Designing a nanobody against a phosphopantetheine-binding protein

A lysine, long and positively charged, stands beside a largely hydrophobic stretch of helix on our target, a phosphopantetheine-binding protein from Sphingobacterium sp. ML3W.

Target sequence: MPDPDEGLLGTGTEYVGARNAVESLLVLIWEEVLGRSGIGIHDNFFDLGGNSLKAMELSLLVRKKIDAKIDLRKLFLHADIESLAAEIDHALWFGKADNVKTDDENKTYISV

Starting nanobody: EVQLVESGGGLVQAGGSLRLSCVASGILSLLYIAAWYRQPPGNERDWVATIDEELQGAADSVKGRFTVSRDNAKNTLYLQMNSLEPEDTATYYCWDGTNRIWGQGTLVTVSS

Backbone model:
């Protein structure tokens, strides 16, 4: 059931939906944690009612659902799903699983 | 070793329906986040739909038409595709977030 009233988040931020599995997961987690719908990948967690406690809950759910650790300090610096998903992809890529087997070279290696 | 095998692809007329299956060959597969992606001919692999335990999401281009589901007893992920359009023509891939692996793909061709 669509809730257009809840989706009117975009004072200044255009809605962009999830583009991959990790971004989709983060949308789902944010909707649960924040009690909202219509969350776009450019929306700011704290502008949507996030706080330190909800950020901790978010990090625990990410760890549980995809076995990825979030650096909460980086969440305060780049508080949107697009940035967080990129951090998670990077962690998965350099983690034990090691692999995105897609031959996708779009990810950056700058952090090495 | 865990492997994912997609099936159910084929030729279908526009407006038709198709159900894809992805069977995992390991007991610790498809337990957490899992997803479907697709790669149209000559294009990049695009996200289609995601499922975790109880929640699911889909790309805007397929929302309302495609539904992801999971049968844990059969270790199988499904993609029900309805109201198919020629633009849905692609090789469809299953992705298992548990083991971070891809299947081999199954070709779906939608004719006008």
């Amino acid at each position: 059931m669509p809730d257009p009233d809840e989706g009117l988040l975009g004072t200044g931020t255009e809605y962009v939906g999830a583009r991959n599995a990790v971004e989709s997961l983060l949308v789902l987690i944010w909707e649960e944690v924040l009690g909202r719908s219509g969350i776009g990948i450019h929306d700011n967690f704290f502008d949507l009612g996030g706080n330190s406690l909800k950020a901790m809950e978010l990090s625990l759910l990410v760890r549980k659902k995809i076995d990825a650790k979030i650096d909460l300090r980086k969440l305060f610096l780049h508080a949107d799903i697009e940035s967080l998903a990129a951090e998670i992809d990077h962690a998965l890529w350099f983690g034990k699983a090691d692999n995105v087997k897609t031959d996708d070279e779009n990810k950056t290696y700058i952090s090495v | 070793e865990v492997q994912l095998v997609e099936s159910g692809g084929g030729l279908v007329q526009a407006g038709g329906s198709l159900r894809l299956s992805c069977v995992a060959s390991g007991i610790l597969s498809l337990l957490y986040i899992a997803a479907w992606y697709r790669q149209p001919p000559g294009n990049e692999r695009d996200w289609v739909a995601t499922i975790d335990e109880e929640l699911q999401g889909a790309a805007d281009s397929v929302k309302g038409r495609f539904t992801v589901s999971r049968d844990n007893a059969k270790n199988t992920l499904y993609l029900q595709m309805n109201s198919l359009e020629p633009e849905d023509t692609a090789t469809y891939y299953c992705w298992d977030g548990t083991n971070r692996i891809w299947g081999q793909g199954t070709l779906v061709t939608v004719s006008s």

Every structure and binding effect here comes from calculation, and none from experiment. Residues are numbered sequentially along each chain, without antibody numbering.

The lysine is target K65, and the stretch runs from A21 to E32. At the start, binder I33, Y37 and W95 gather around target A21, while binder W47 covers target A18 to A21 and S24. The binder's CDR2 loop reaches toward the lysine. Each variant adds its mutations to the best design so far and is compared with it.

1. Problem: What does T50G+L55F+G57D, all in CDR2, do to the starting nanobody? Solution: Predicted binding is weaker, and the start is kept. Binder T50 originally rests on target S24 and binder L55 on target L28, with binder G57 grazing both. The variant cannot be placed reliably, so its contacts are unknown. An aspartate near a leucine may be costly, but no single mutation can be blamed.

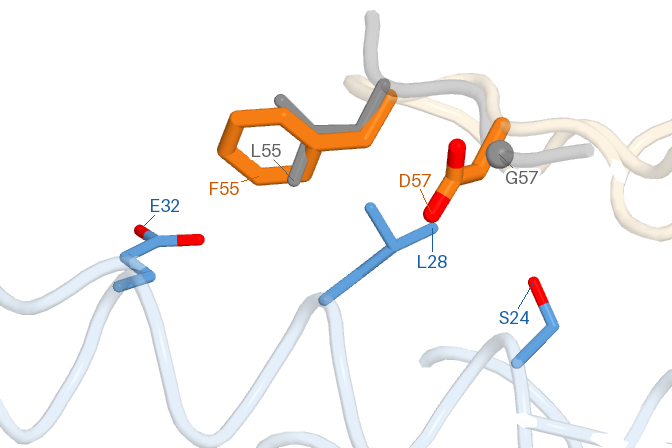
L55F+G57D laid onto the earlier pose near target S24, L28 and E32, with old side chains gray, new ones orange and target residues blue. Throughout, dashed lines are the polar contacts of just the one model drawn; only those that persist from model to model count as bonds in the text.

2. Problem: How does R100G in CDR3 fare? Solution: It is disfavored by the calculation and is dropped. Binder R100 forms a salt bridge with target D67 and leans on target L92. Glycine has no side chain for either job and makes the backbone more flexible, which may explain why no dependable pose emerges.

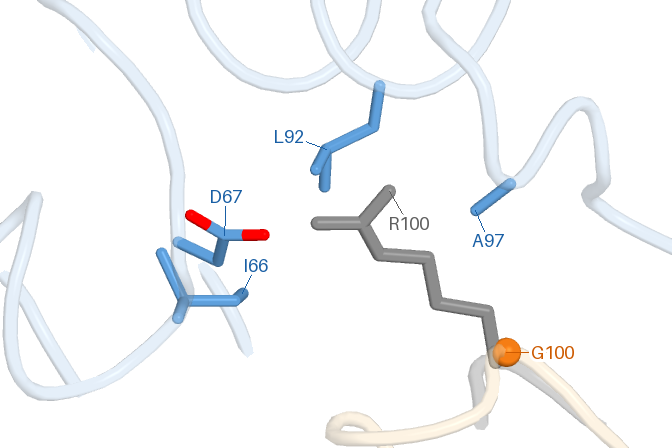
R100G laid onto the earlier pose near target I66, D67, L92 and A97.

3. Problem: What follows from I33F+T98K+R100Q, spanning CDR1 and CDR3? Solution: The variant comes out ahead in the prediction and becomes the best design so far. Binder F33 retains isoleucine's contacts with target A21 and L25, and its broad ring also reaches V22. Binder K98 just brushes target D67, where threonine had no lasting partner. Binder Q100 gives up the salt bridge to target D67 but stays against L92. That bridge is therefore dispensable in this combination, though the credit for the gain cannot be divided.

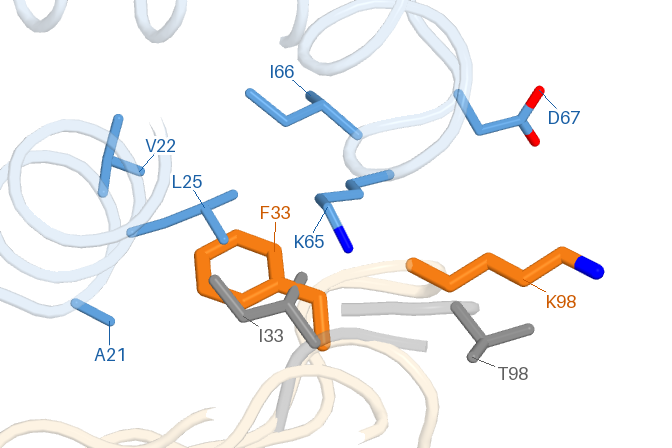
I33F+T98K with target A21, V22, L25, K65, I66 and D67.

4. Problem: What happens when D52L trades an acid for a leucine in CDR2? Solution: Predicted binding is stronger, and L52 is carried forward. Binder D52 lies against target L25 and K65, forming a salt bridge with the lysine. Leucine loses the bridge, keeps both neighbors and adds target I29. Elsewhere, binder L55 now meets target E32, and binder Q100 meets target K96. Burying a charge is expensive, and a lysine's stem is hydrocarbon, so this spot probably suits a nonpolar side chain better.

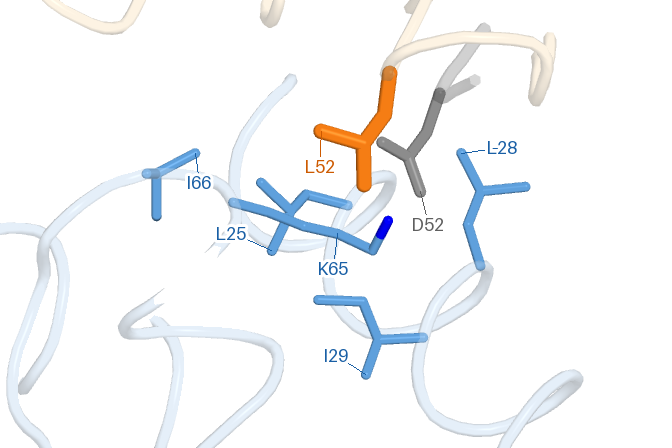
D52L with target L25, L28, I29, K65 and I66.

5. Problem: Where does L55R+G57L, further along CDR2, take the design? Solution: It yields a better predicted binder, which becomes the best design so far. Binder L55 touches target L28 and E32. Arginine still lies along L28, hydrogen-bonds to its backbone and forms a salt bridge with target E31. Binder L57 covers target S24, V27 and L28, where glycine hardly makes contact. Both mutations look well matched to a greasy helix with an acidic end, but neither is tested alone.

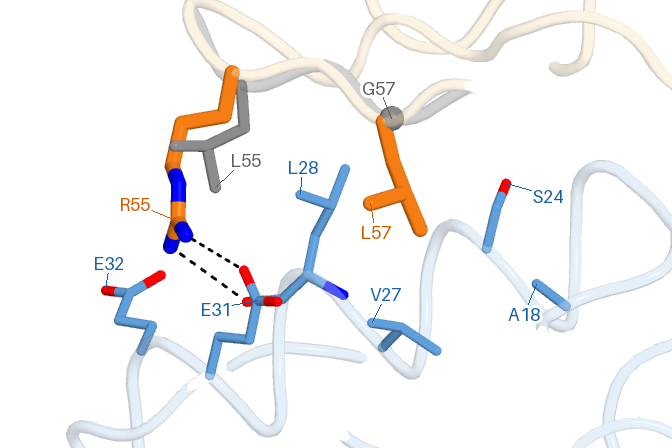
L55R+G57L with target A18, S24, V27, L28, E31 and E32.

6. Problem: What is the effect of T50R+L52I in CDR2? Solution: Predicted binding is far weaker, and the pair is discarded. In the best design so far, binder T50 hydrogen-bonds to target S24, and binder L52 nestles among target L25, L28, I29 and K65. No trustworthy arrangement is found for the variant. Arginine may crowd the helix, or isoleucine's earlier branching may spoil the fit, and this pair cannot tell us which.

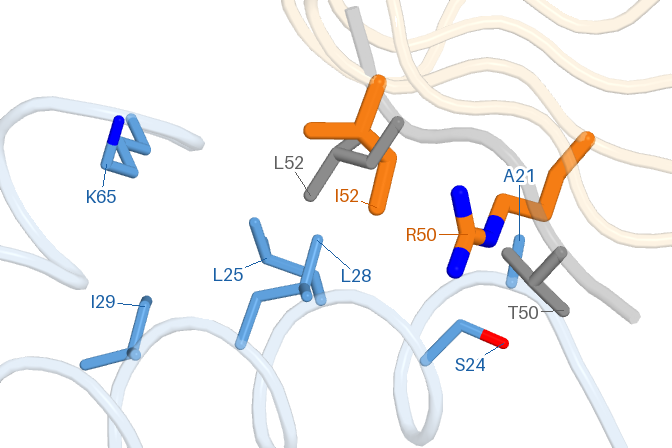
T50R+L52I with target A21, S24, L25, L28, I29 and K65.

7. Problem: How does the design respond to Y32P+E53D, in CDR1 and CDR2? Solution: The pair is predicted to be harmless but no help, and is not adopted. Neither tyrosine nor proline at binder position 32 holds on to the target. Binder E53 forms a salt bridge with target K65, and the shorter aspartate preserves it.

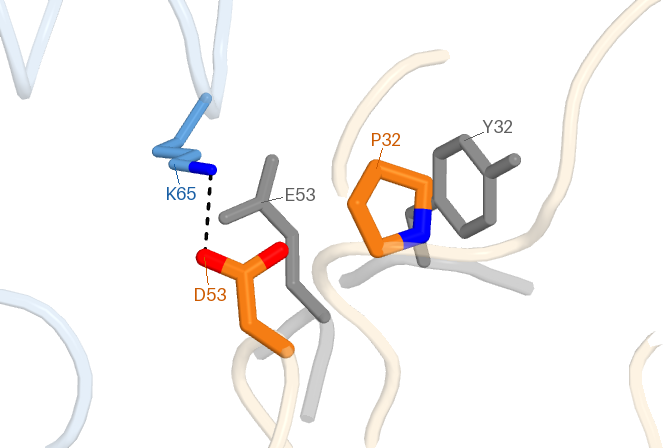
Y32P+E53D with target K65.

8. Problem: And if the combination is E53D+Q56T, both in CDR2? Solution: Predicted binding is about the same, so nothing is carried forward. The bridge to target K65 again survives. Glutamine and threonine at binder position 56 both merely skim target L28, so there is probably little to lose there.

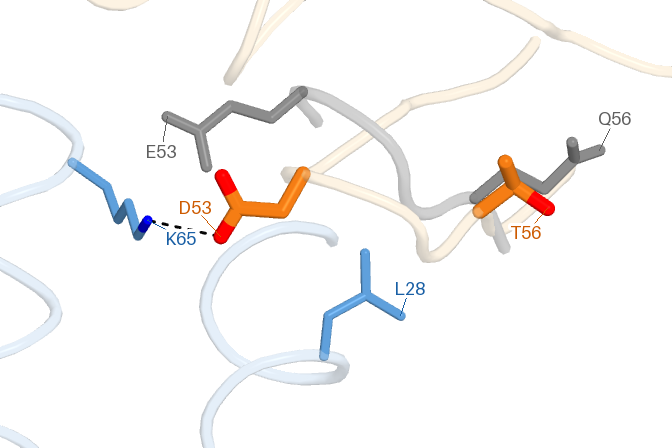
E53D+Q56T with target L28 and K65.

9. Problem: What does L52Q, an uncharged polar substitution in CDR2, bring? Solution: It comes out behind in the prediction, and leucine stays. Binder Q52 still touches target L25 and K65 but loses leucine's contacts with L28 and I29. Together with the aspartate result, this suggests that the position wants hydrophobic surface as well as an absence of charge.

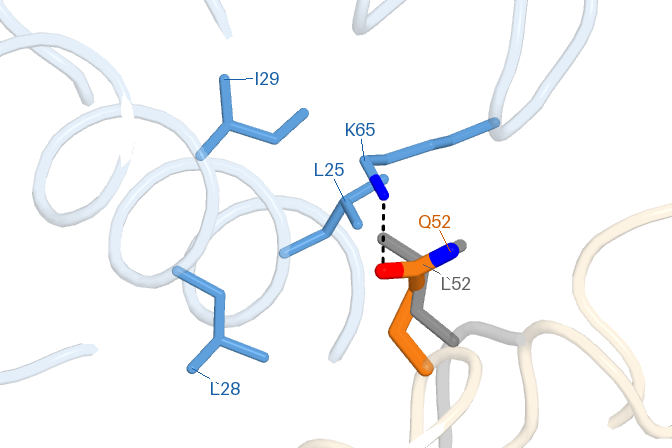
L52Q with target L25, L28, I29 and K65.

10. Problem: What does Q56T do by itself? Solution: The calculation is essentially indifferent, and Q56 remains. Either side chain makes only glancing contact with target L28, consistent with a position on the fringe of the interface.

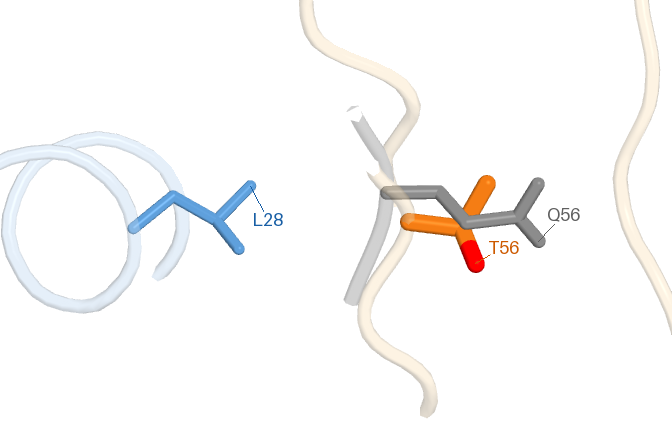
Q56T with target L28.

11. Problem: Does shortening two neighboring CDR2 acids, E53D+E54D, matter? Solution: The variant comes out level in the prediction and is set aside. Binder position 53 keeps its salt bridge with target K65, and position 54 has no stable target partner with either acid.

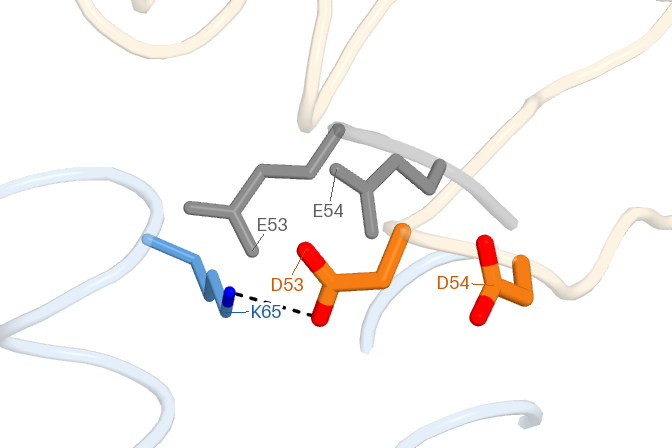
E53D+E54D with target K65.

12. Problem: What comes of S29G in CDR1? Solution: Predicted binding hardly changes, and serine is retained. Binder position 29 makes no lasting contact before or after, so removing its side chain takes nothing evident from the interface.

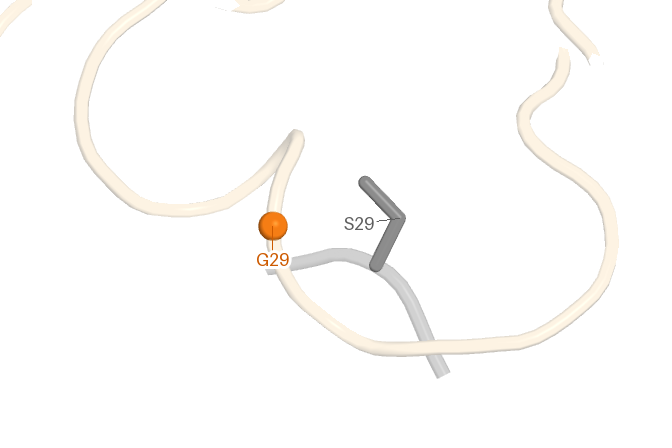
S29G with the old binder laid onto the new pose and no target residue near enough to draw.

13. Problem: How does N99R, an added positive charge in CDR3, compare? Solution: It is neither favored nor disfavored by the calculation, and is left out. Like the asparagine it replaces, binder R99 finds no steady partner on the target, so its charge forms no new bridge.

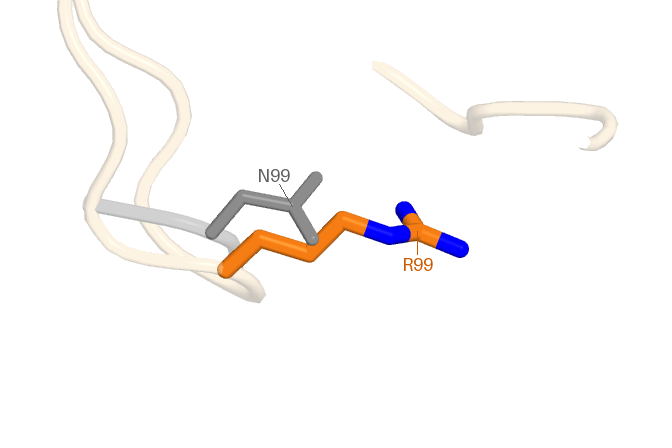
N99R with no target residue near enough to draw.

14. Problem: What results from F33M+L52Y, in CDR1 and CDR2? Solution: This is a much poorer predicted binder, and it is rejected. Binder F33 spans target A21, V22, L25 and I66, whereas methionine keeps only L25 and I66. Binder Y52 holds target L25, L28 and K65 but loses I29, and binder T50 gains target L25. Tyrosine may be too bulky and polar for leucine's place, although this variant alone cannot separate the mutations.

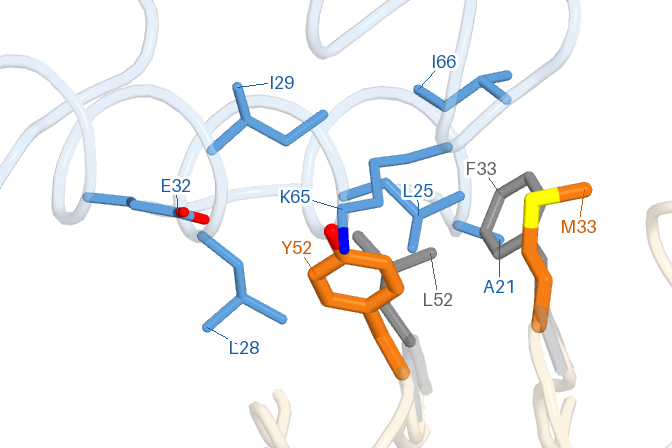
F33M+L52Y with target A21, L25, L28, I29, E32, K65 and I66.

15. Problem: What about F33V+E53W, which shrinks a CDR1 residue and enlarges one in CDR2? Solution: Predicted binding is roughly unchanged, and the best design so far stands. Binder V33 loses target A21 and V22 while keeping L25 and I66. Binder W53 replaces the salt bridge to target K65 with a hydrogen bond to its backbone. The pose shifts, and binder T50 picks up target L25. Gains may offset losses, but the contacts do not settle this.

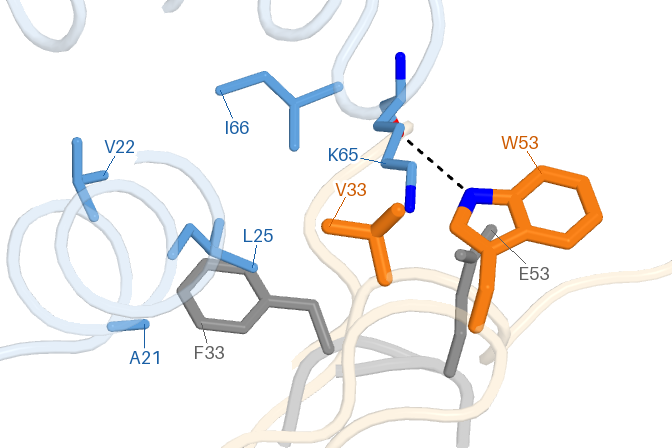
F33V+E53W with target A21, V22, L25, K65 and I66.

16. Problem: How does L28G+L31S+E53D, across the binder's CDR1 and CDR2, perform? Solution: It finishes about even in the prediction and is not kept. Binder positions 28 and 31 have no persistent target contact in either form, and D53 maintains the bridge to target K65. Binder W95 and W102 newly touch the target's tail, both at V112 and W102 also at I110, with no net predicted benefit.

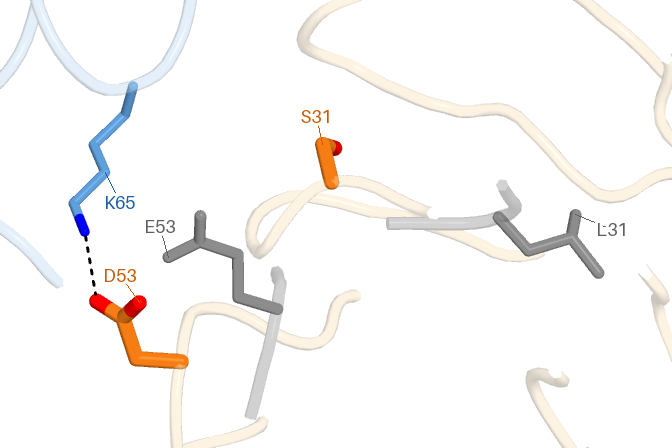
L31S+E53D with target K65.

17. Problem: What does T50Q in CDR2 do alone? Solution: It is predicted to be very harmful, and threonine stays. Binder T50 sits against target S24 and hydrogen-bonds to it, while the variant has no credible pose. Glutamine can also hydrogen-bond, so its extra length is a likely culprit. A need for a compact polar residue would also fit the earlier glycine and arginine variants, though those carry other mutations.

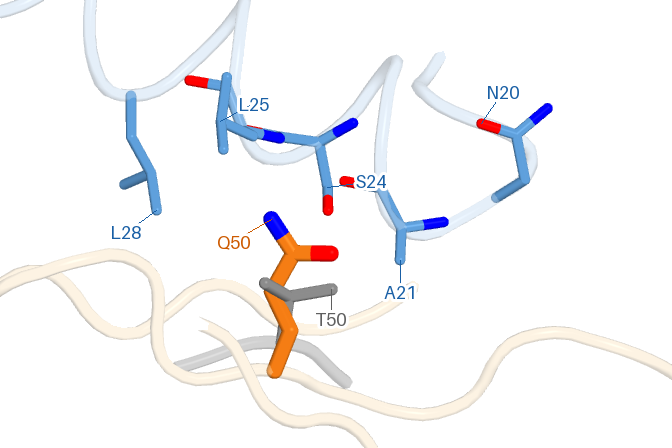
T50Q laid onto the earlier pose near target N20, A21, S24, L25 and L28.

18. Problem: What is the outcome of F33M+K98V, in CDR1 and CDR3? Solution: Predicted binding is much the same, and neither mutation is adopted. Binder M33 again loses target A21 and V22, while binder T50 gains target L25 and binder W102 gains target V112. Neither lysine nor valine at binder position 98 has a steady contact. Since methionine is tolerated here, L52Y is the likelier cause of the setback with F33M+L52Y.

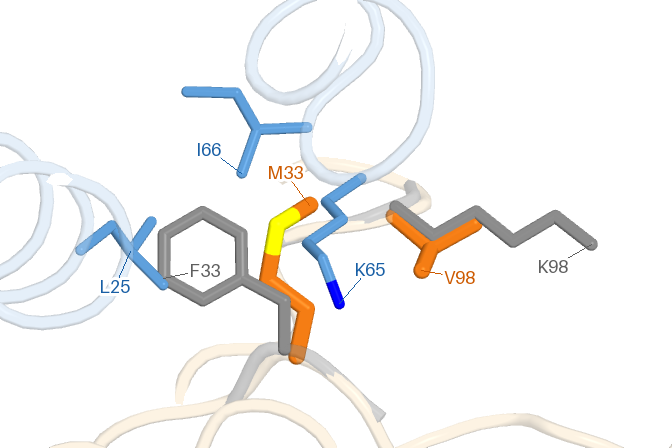
F33M+K98V with the old binder laid onto the new pose, beside target L25, K65 and I66.

The best design overall is variant 5, carrying I33F+D52L+L55R+G57L+T98K+R100Q. It is a far better predicted binder than the start, and its interface is modelled with confidence.

Final nanobody: EVQLVESGGGLVQAGGSLRLSCVASGILSLLYFAAWYRQPPGNERDWVATILEERQLAADSVKGRFTVSRDNAKNTLYLQMNSLEPEDTATYYCWDGKNQIWGQGTLVTVSS

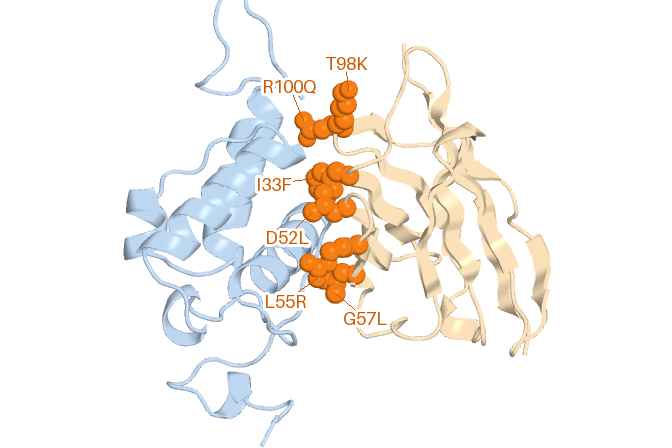
The whole final complex, with the target pale blue, the binder pale orange and side chains that differ from the start as orange spheres.

What, then, does this target want? The predictions favor nonpolar cover for its helix. The clearest case is leucine at binder position 52, against target L25, L28, I29 and K65. Binder L57 and a hydrophobic residue at 33 extend that cover, with phenylalanine reaching furthest and methionine or valine tolerated in the combinations tried. Binder Y37, W47 and W95, never varied, hold the region around target A21, where Y37 hydrogen-bonds to the backbone.

The favored design also has well-placed polar groups: compact T50 on target S24, R55 reaching target E31, an acid at 53 beside target K65, and Q100 against target L92 and bonded to its backbone. The calculations argue against longer side chains at binder position 50, polar residues and probably tyrosine at 52, and glycine at 100. Mutations at binder positions with little or no target contact, such as 29, 56 and 99, bring no predicted gain.